# Side-chain changes in a minibinder against a PqqD family protein

A tyrosine on one of the target's strands stood out in the binding site, a broad aromatic side chain on a surface otherwise rich in alanine, leucine and methionine. The target was a PqqD family protein from unclassified Bacillota, possibly a single domain of it, and the binder was a 63-residue minibinder. All structures and effects described here were computed from models of the interface, and none was measured.

Target sequence: MMQQLTLEMVIRRKKEISAADLGMEVAMLNEENGMYYALGEVGTRIWQLIENEVSIKTIVEQLLLEYEVEKDECEKDVFAFMDKMVASKLVYISNCI

Starting binder sequence: GMSIYEYLKKNGLLVEMTKEEFIEFIKEALEFYGKFAAYAKKLNSDDITAKEALAIAKKILKQ

In silico complex, binder last:
């Protein structure tokens, strides 16, 4: 099992997630585990970016264009966010496609 | 304190919720957009499920 995410890893939404866009937020239900989640503004933007599968690097690059944040900080925040998304079984990861 | 809706707007993070928090989050969002009253009876029902609340939100917000 992967112990650490890398920029080259590709993220893909799980089909089993039911989600509703509430404006700047998303409400999500994982029907596999019966757990409930919400995303705030930045998390919602990331969810939109992974509508189709995409690398973590691409997510970081896009966020750096849209937000005033330093590269190192953005990378740390995206990694932490993605760790939570994987642990919550909301997304799949792979090293390449 | 701060409502679940206000917390999420400020922090941008993934938040795990209880069923009750999830339904309340949806109700607060729909109230913010002025759409709550039309579905208040169902949304306030003791037996509403998280899936039903989510479906109402999707319908109202044209998803």
């Amino acid at each position: 099992m992967m112990q650490q995410l890398t920029l080259e890893m590709v993220i893909r939404r799980k089909k089993e997630i039911s989600a509703a866009d509430l404006g700047m937020e998303v409400a999500m239900l994982n029907e596999e585990n019966g757990m409930y989640y919400a995303l705030g503004e930045v998390g919602t933007r990331i969810w939109q970016l992974i509508e189709n599968e995409v690398s973590i690097k691409t997510i970081v690059e896009q966020l750096l264009l849209e937000y005033e944040v330093e590269k190192d900080e953005c990378e740390k925040d995206v990694f932490a966010f993605m760790d939570k998304m994987v642990a919550s079984k909301l997304v799949y990861i792979s090293n390449c496609i | 304190g701060m409502s679940i809706y206000e917390y999420l707007k400020k922090n941008g993070l993934l938040v795990e919720m209880t069923k009750e928090e999830f339904i309340e989050f949806i109700k607060e969002a729909l109230e913010f957009y002025g759409k709550f009253a039309a579905y208040a009876k169902k949304l306030n029902s003791d037996d509403i499920t998280a899936k039903e609340a989510l479906a109402i939100a999707k319908k109202i917000l044209k998803q």

In the starting model, the binder's strand and flanking loops formed backbone hydrogen bonds with target Tyr36, Ala38, Gly40 and Gly43. Its second and fourth helices covered the adjacent surface, from target Ser18 to Glu31. Each trial changed the binder and was compared with the baseline, the best design up to that point.

## 1. Leu14Tyr + Phe25Gln + Leu54Phe

Leu14Tyr + Phe25Gln + Leu54Phe seemed to hurt predicted binding. In the baseline, binder Leu14 lay against target Tyr37, Leu39, Lys84, Met85 and Leu90, while binder Phe25 and Leu54 both met target Ala27. The variant could not be placed reliably, and no single change could be blamed.

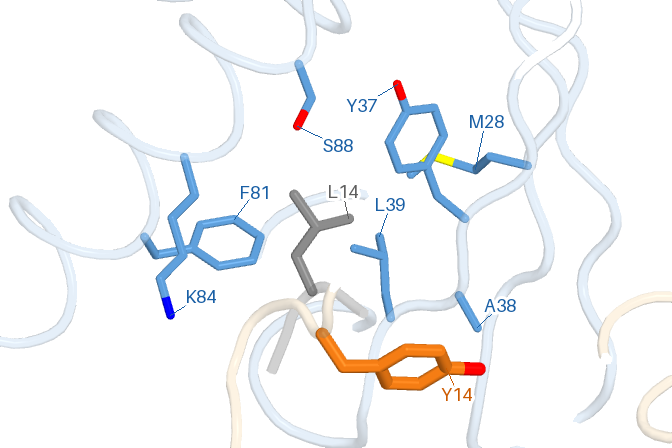
Leu14Tyr near target Tyr37, Leu39 and Lys84, with the old side chain gray, the new one orange and target residues blue. Only one of the repeated predictions is pictured each time, with dashes for its possible hydrogen bonds; a bond that most other predictions lack is treated as absent in the text.

## 2. Phe22Arg

Phe22Arg appeared to impair modelled binding severely. The phenylalanine, in the binder's second helix, had rested against target Ala27, Met28 and Tyr36. No dependable bound structure emerged, plausibly because this nonpolar patch offered nothing to compensate a buried charge.

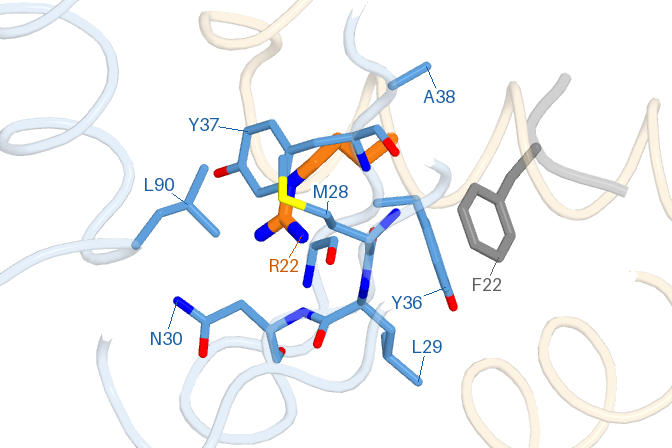
Phe22Arg near target Met28 and Tyr36, with the variant laid onto the earlier design's pose.

## 3. Phe25Tyr

Predicted affinity with Phe25Tyr was compromised. The original ring, also in the second helix, contacted target Leu22, Glu25, Ala27 and Ala38. The variant's placement was uncertain, but the added hydroxyl may have lacked room or a hydrogen-bond partner.

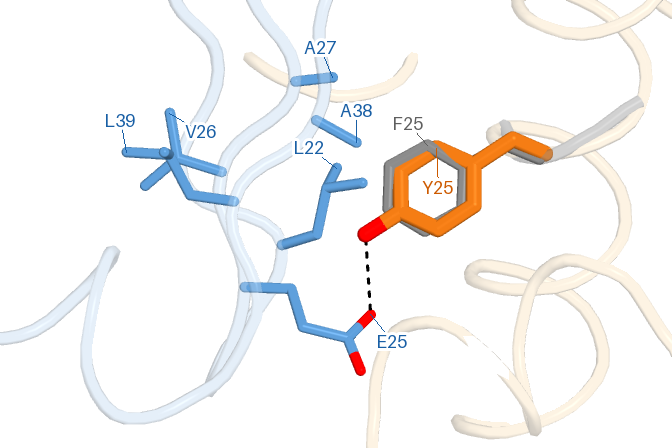
Phe25Tyr near target Leu22, Glu25, Ala27 and Ala38.

## 4. Thr18Leu + Ala50Leu + Lys58Trp

Thr18Leu + Ala50Leu + Lys58Trp seemed to hurt computed binding badly. Binder Thr18, in a loop, had only grazed target Tyr36. In the fourth helix, binder Ala50 had met that same tyrosine and Lys58 had met target Ala20. All three replacements added bulk, suggesting crowding, but the model was too uncertain to locate it.

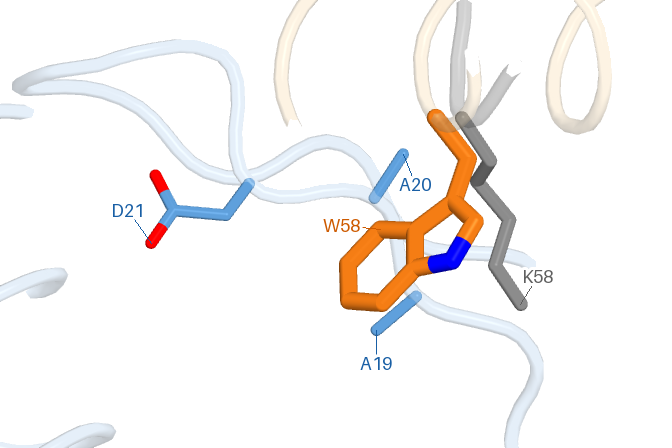
Lys58Trp near target Ala19, Ala20 and Asp21.

## 5. Phe22Asn

Phe22Asn appeared to weaken predicted binding greatly and gave no trustworthy complex. A short amide could hardly replace the ring's coverage of target Ala27, Met28 and Tyr36. Together with the arginine result, this suggested a need for nonpolar surface, beyond merely avoiding charge.

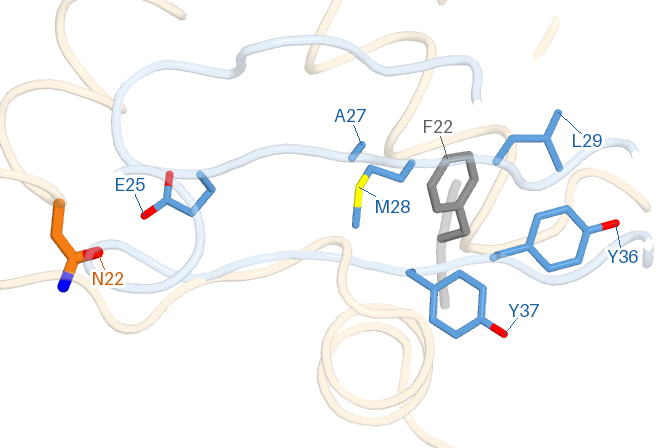
Phe22Asn near target Ala27, Met28 and Tyr36, with the variant laid onto the earlier design's pose.

## 6. Ala50Met

Expected affinity with Ala50Met was heavily compromised, and the binder's position was unresolved. The alanine's methyl group already reached target Tyr36, so a long side chain probably had too little space, even though it was nonpolar.

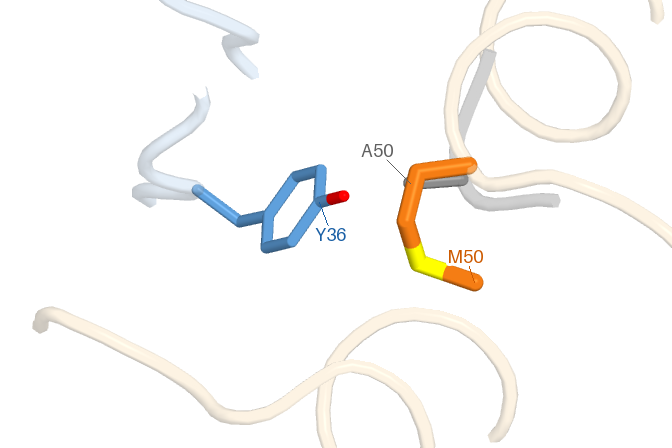
Ala50Met beside target Tyr36.

## 7. Ala57Phe

Ala57Phe seemed to hurt modelled binding. This alanine in the binder's fourth helix made only glancing contact with target Ala20 and Leu22. The variant had no reliable placement, and the gap may have been too narrow for a ring.

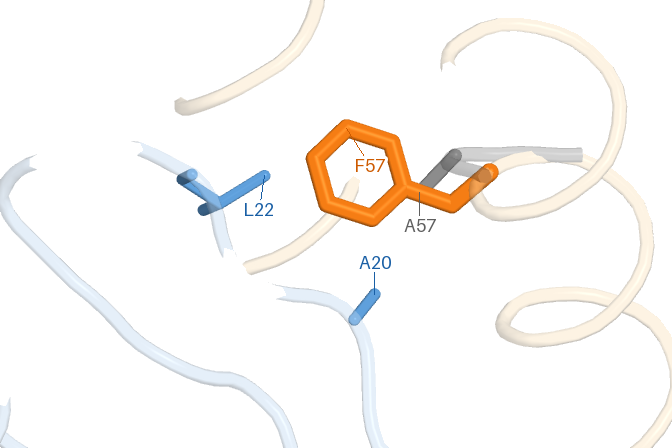
Ala57Phe near target Ala20 and Leu22.

## 8. Phe25Trp

Phe25Trp appeared to impair predicted binding sharply, leaving the complex poorly defined. Tryptophan and tyrosine were both aromatic, yet neither substituted well. The space among target Leu22, Glu25, Ala27 and Ala38 was probably filled already by phenylalanine.

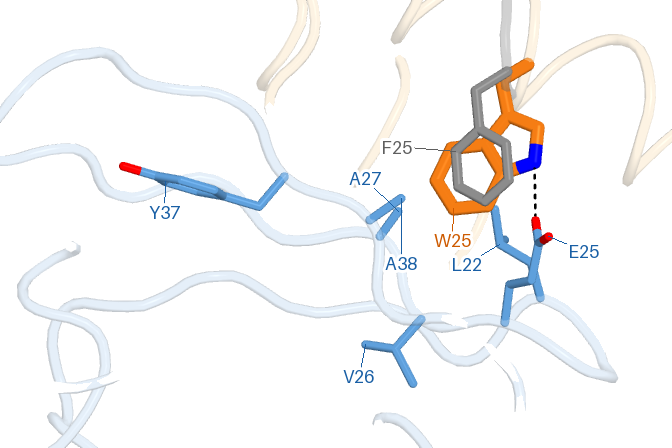
Phe25Trp near target Leu22, Glu25, Ala27 and Ala38.

## 9. Leu14Phe

Computed affinity with Leu14Phe was reduced. From the binder's strand, the ring reached the same target residues as leucine: Tyr37, Leu39, Lys84, Met85 and Leu90. The backbone hydrogen bond from binder Gly12 to target Gly43 disappeared. The rigid ring may have fitted awkwardly, although the contacts did not establish a cause.

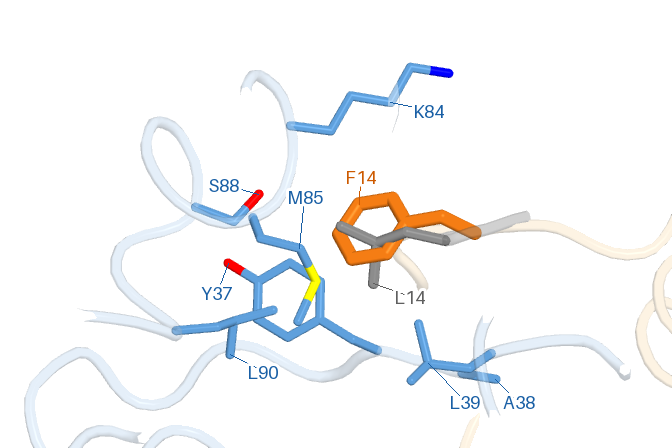
Leu14Phe among target Tyr37, Leu39, Lys84, Met85 and Leu90.

## 10. Lys19Glu

Lys19Glu seemed not to matter for predicted binding. Both side chains lay against target Tyr36 from the binder's second helix, suggesting that this contact used their hydrocarbon portions regardless of charge.

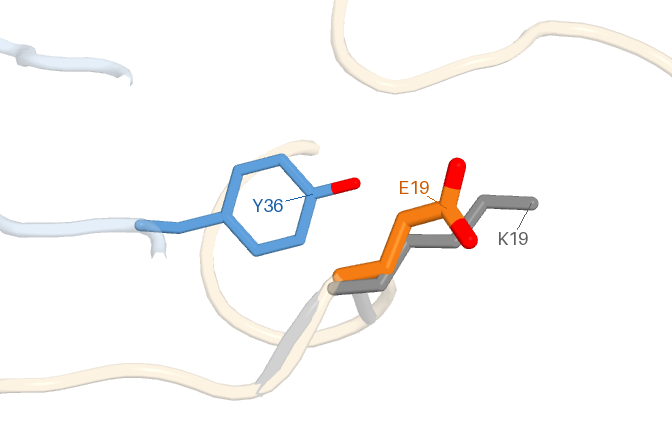
Lys19Glu beside target Tyr36.

## 11. Leu8Arg

Leu8Arg appeared to have little effect on modelled binding. This first-helix position exchanged contact with target Ala38 for a salt bridge to target Glu73. Binder Tyr5 lost contact with target Glu25, and binder Gly12 lost its hydrogen bond to target Gly43. Gains and losses may have cancelled.

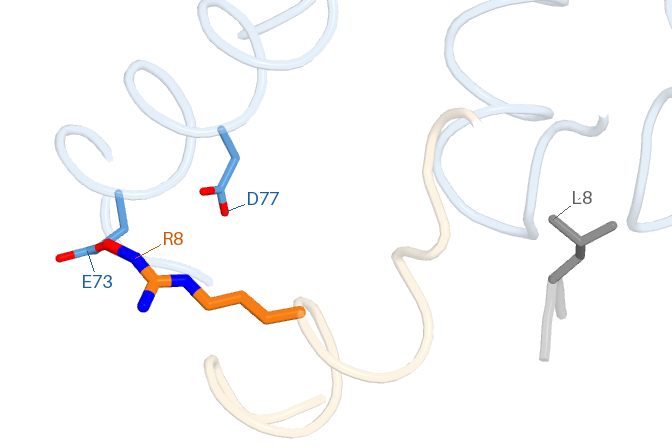
Leu8Arg near target Glu73 and Asp77, with the old binder laid onto the new pose.

## 12. Tyr33Lys

Predicted affinity with Tyr33Lys was improved, and the variant became the baseline. Like tyrosine, this second-helix lysine lay against target Leu22 and hydrogen-bonded to its backbone, while binder Gly12 lost its bond to target Gly43. A positive charge may have suited the nearby acidic residues, but the contacts did not explain the gain.

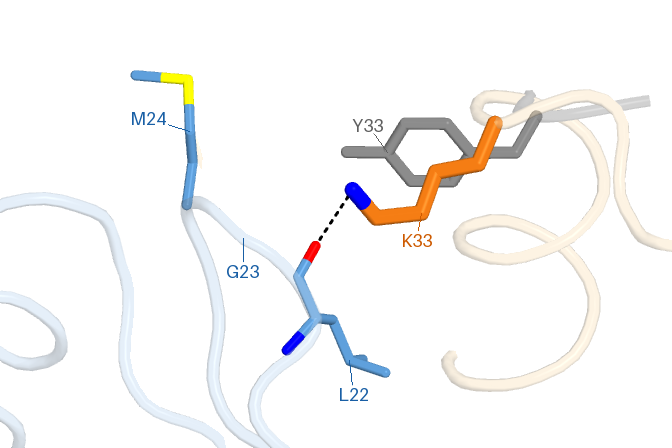
Tyr33Lys near target Leu22, Gly23 and Met24.

## 13. Leu13Arg + Val15Ile + Phe25Tyr

Leu13Arg + Val15Ile + Phe25Tyr seemed to hurt computed binding. Binder position 13, in a loop, lost its backbone hydrogen bond to target Gly40 and brought a positive charge close to target Lys84. Binder Ile15 kept the backbone bond to target Ala38, and Tyr25 kept the phenylalanine's contacts. Repulsion could have contributed, but Phe25Tyr alone had already been unfavorable.

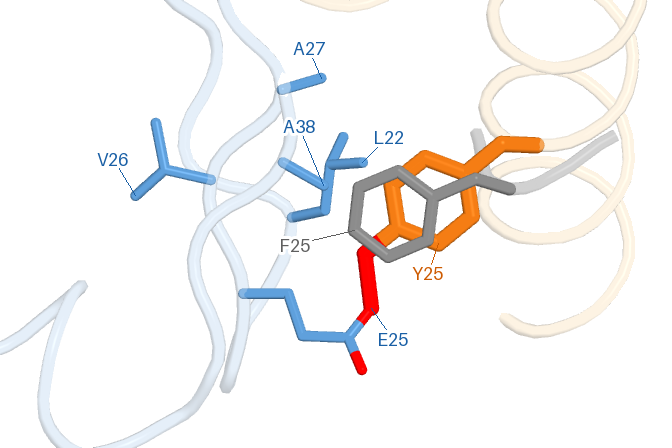
Phe25Tyr near target Leu22, Glu25, Ala27 and Ala38.

## 14. Leu8Val

Leu8Val appeared to improve predicted binding and was carried forward. Valine retained leucine's contact with target Ala38. The shorter side chain may have settled more easily there, though no new interaction accounted for the improvement.

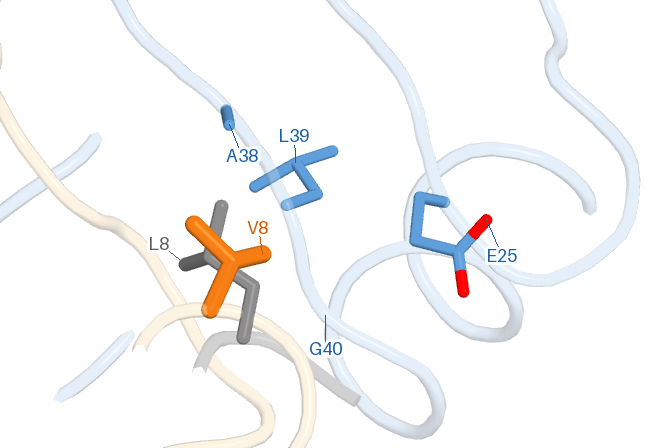
Leu8Val near target Glu25, Ala38, Leu39 and Gly40.

## 15. Leu14Met

Expected affinity with Leu14Met was essentially unaltered, so the baseline stood. Methionine kept target Tyr37, Leu39 and Lys84 as neighbors and exchanged Met85 and Leu90 for Phe81. Binder Gly12 gained a backbone hydrogen bond to target Glu41. A flexible nonpolar chain apparently suited this pocket about as well as leucine.

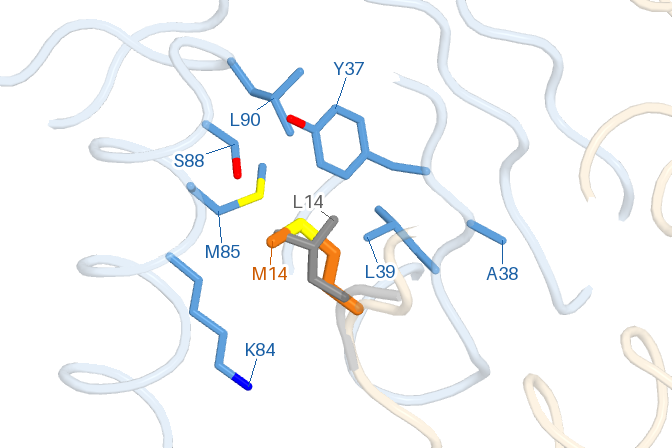
Leu14Met among target Leu39, Lys84, Met85 and Leu90.

## 16. Leu14Met + Ala50Pro + Leu61Phe

Leu14Met + Ala50Pro + Leu61Phe seemed to help modelled binding greatly, and all three changes entered the baseline. Binder Met14 repeated the contacts of the preceding trial. In the fourth helix, Pro50 still met target Tyr36 and Phe61 still met target Leu22, which binder Ala29 no longer touched.

Compact proline can sit well against an aromatic ring, and phenylalanine may have covered the target leucine more fully. Because Leu14Met alone was neutral, the gain probably involved one or both of these, but neither was tested separately.

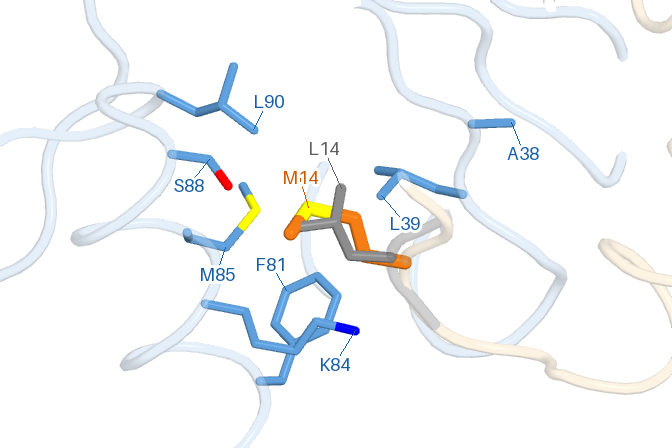
Leu14Met near target Leu39, Phe81 and Lys84.

## 17. Met14Arg

Met14Arg appeared to impair predicted binding. Methionine's contacts with target Tyr37, Leu39, Phe81 and Lys84 gave way to a backbone hydrogen bond with target Ala38. Binder Gly12 shifted its backbone bonding from target Glu41, Val42 and Gly43 to Gly40. The charge was probably unwelcome in a largely nonpolar pocket bordered by lysine.

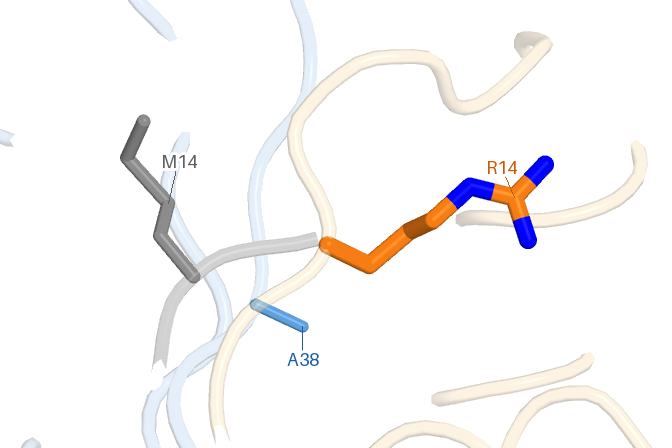
Met14Arg near target Ala38, with the old binder laid onto the new pose.

## 18. Lys33Tyr

Computed affinity with Lys33Tyr was about the same, and lysine was retained. In this baseline, the lysine hydrogen-bonded to the backbone of target Leu22 and formed a salt bridge with target Glu25. Tyrosine instead hydrogen-bonded to Glu25 and the Met24 backbone, and touched Leu22 and Gly23 on the same target loop. Lysine's earlier advantage thus seemed to depend on the rest of the binder.

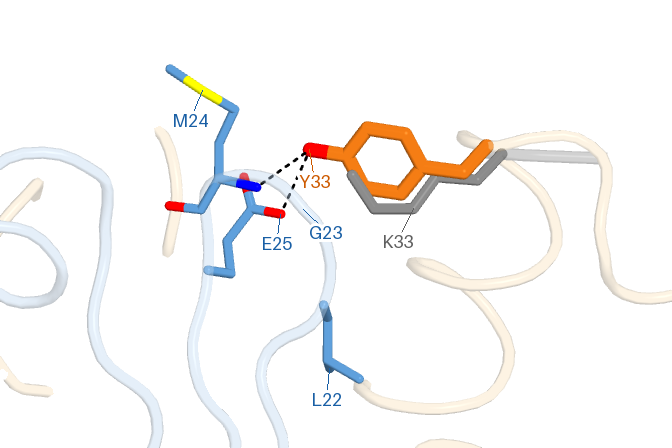
Lys33Tyr near target Leu22, Gly23, Met24 and Glu25.

## 19. Leu13Tyr + Phe22Glu + Phe61Lys

Leu13Tyr + Phe22Glu + Phe61Lys seemed to hurt predicted binding severely. Binder Tyr13 kept leucine's contacts with target Gly40, Val42 and Phe81 and added Ile46 and Asp77. Binder Glu22 still met target Tyr36, but exchanged nonpolar contact with target Ala27 and Met28 for a hydrogen bond to the Met28 backbone. Binder Lys61 left target Leu22 for a salt bridge with target Asp21, whose backbone bond to binder Gln63 was lost.

The new interactions apparently did not repay the lost nonpolar packing. Earlier results made Phe22Glu a likely contributor, although this trial did not isolate it.

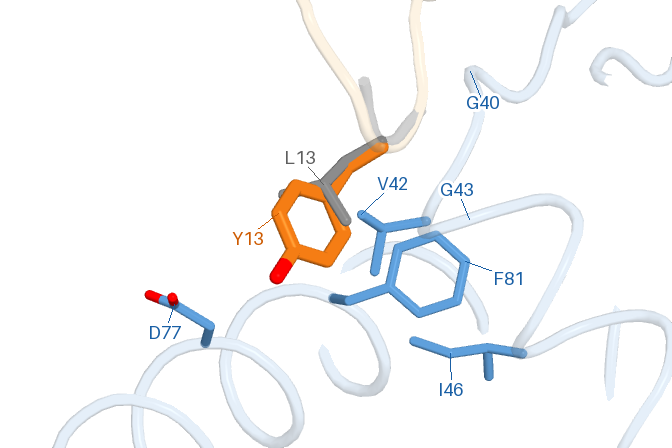
Leu13Tyr near target Val42, Ile46, Asp77 and Phe81.

## Final design and target preferences

The best design came from trial 16 and carried Leu8Val + Leu14Met + Tyr33Lys + Ala50Pro + Leu61Phe. Its interface was modelled with confidence, and its predicted binding was far better than that of the starting binder.

Final binder sequence: GMSIYEYVKKNGLMVEMTKEEFIEFIKEALEFKGKFAAYAKKLNSDDITPKEALAIAKKIFKQ

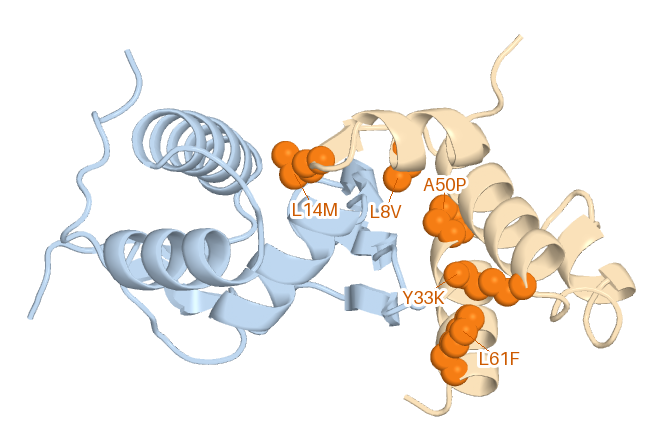
The final complex, with the target pale blue, the binder pale orange and side chains that differ from the start as orange spheres.

The predictions favored a binder whose residues 12 to 17 paired through the backbone with the target segment from Tyr36 to Gly43, supported by closely fitted nonpolar side chains. These were leucine or methionine at binder position 14, against target Tyr37 and Leu39, and phenylalanine at binder positions 22 and 25, over target Ala27 and its neighbors.

Binder position 50 appeared to need a compact residue against target Tyr36, and position 57 did better with alanine than with phenylalanine. The best design had phenylalanine at binder position 61 against target Leu22, though its individual contribution remained unknown. Valine was favored at binder position 8, lysine or tyrosine served at 33, and either charge was tolerated at 19.

The predictions argued against polar or charged side chains at binder position 22, phenylalanine or arginine at 14, larger rings at 25 and long side chains at 50. They also suggested avoiding positive charge near target Lys84, and giving up nonpolar packing for the sake of a salt bridge.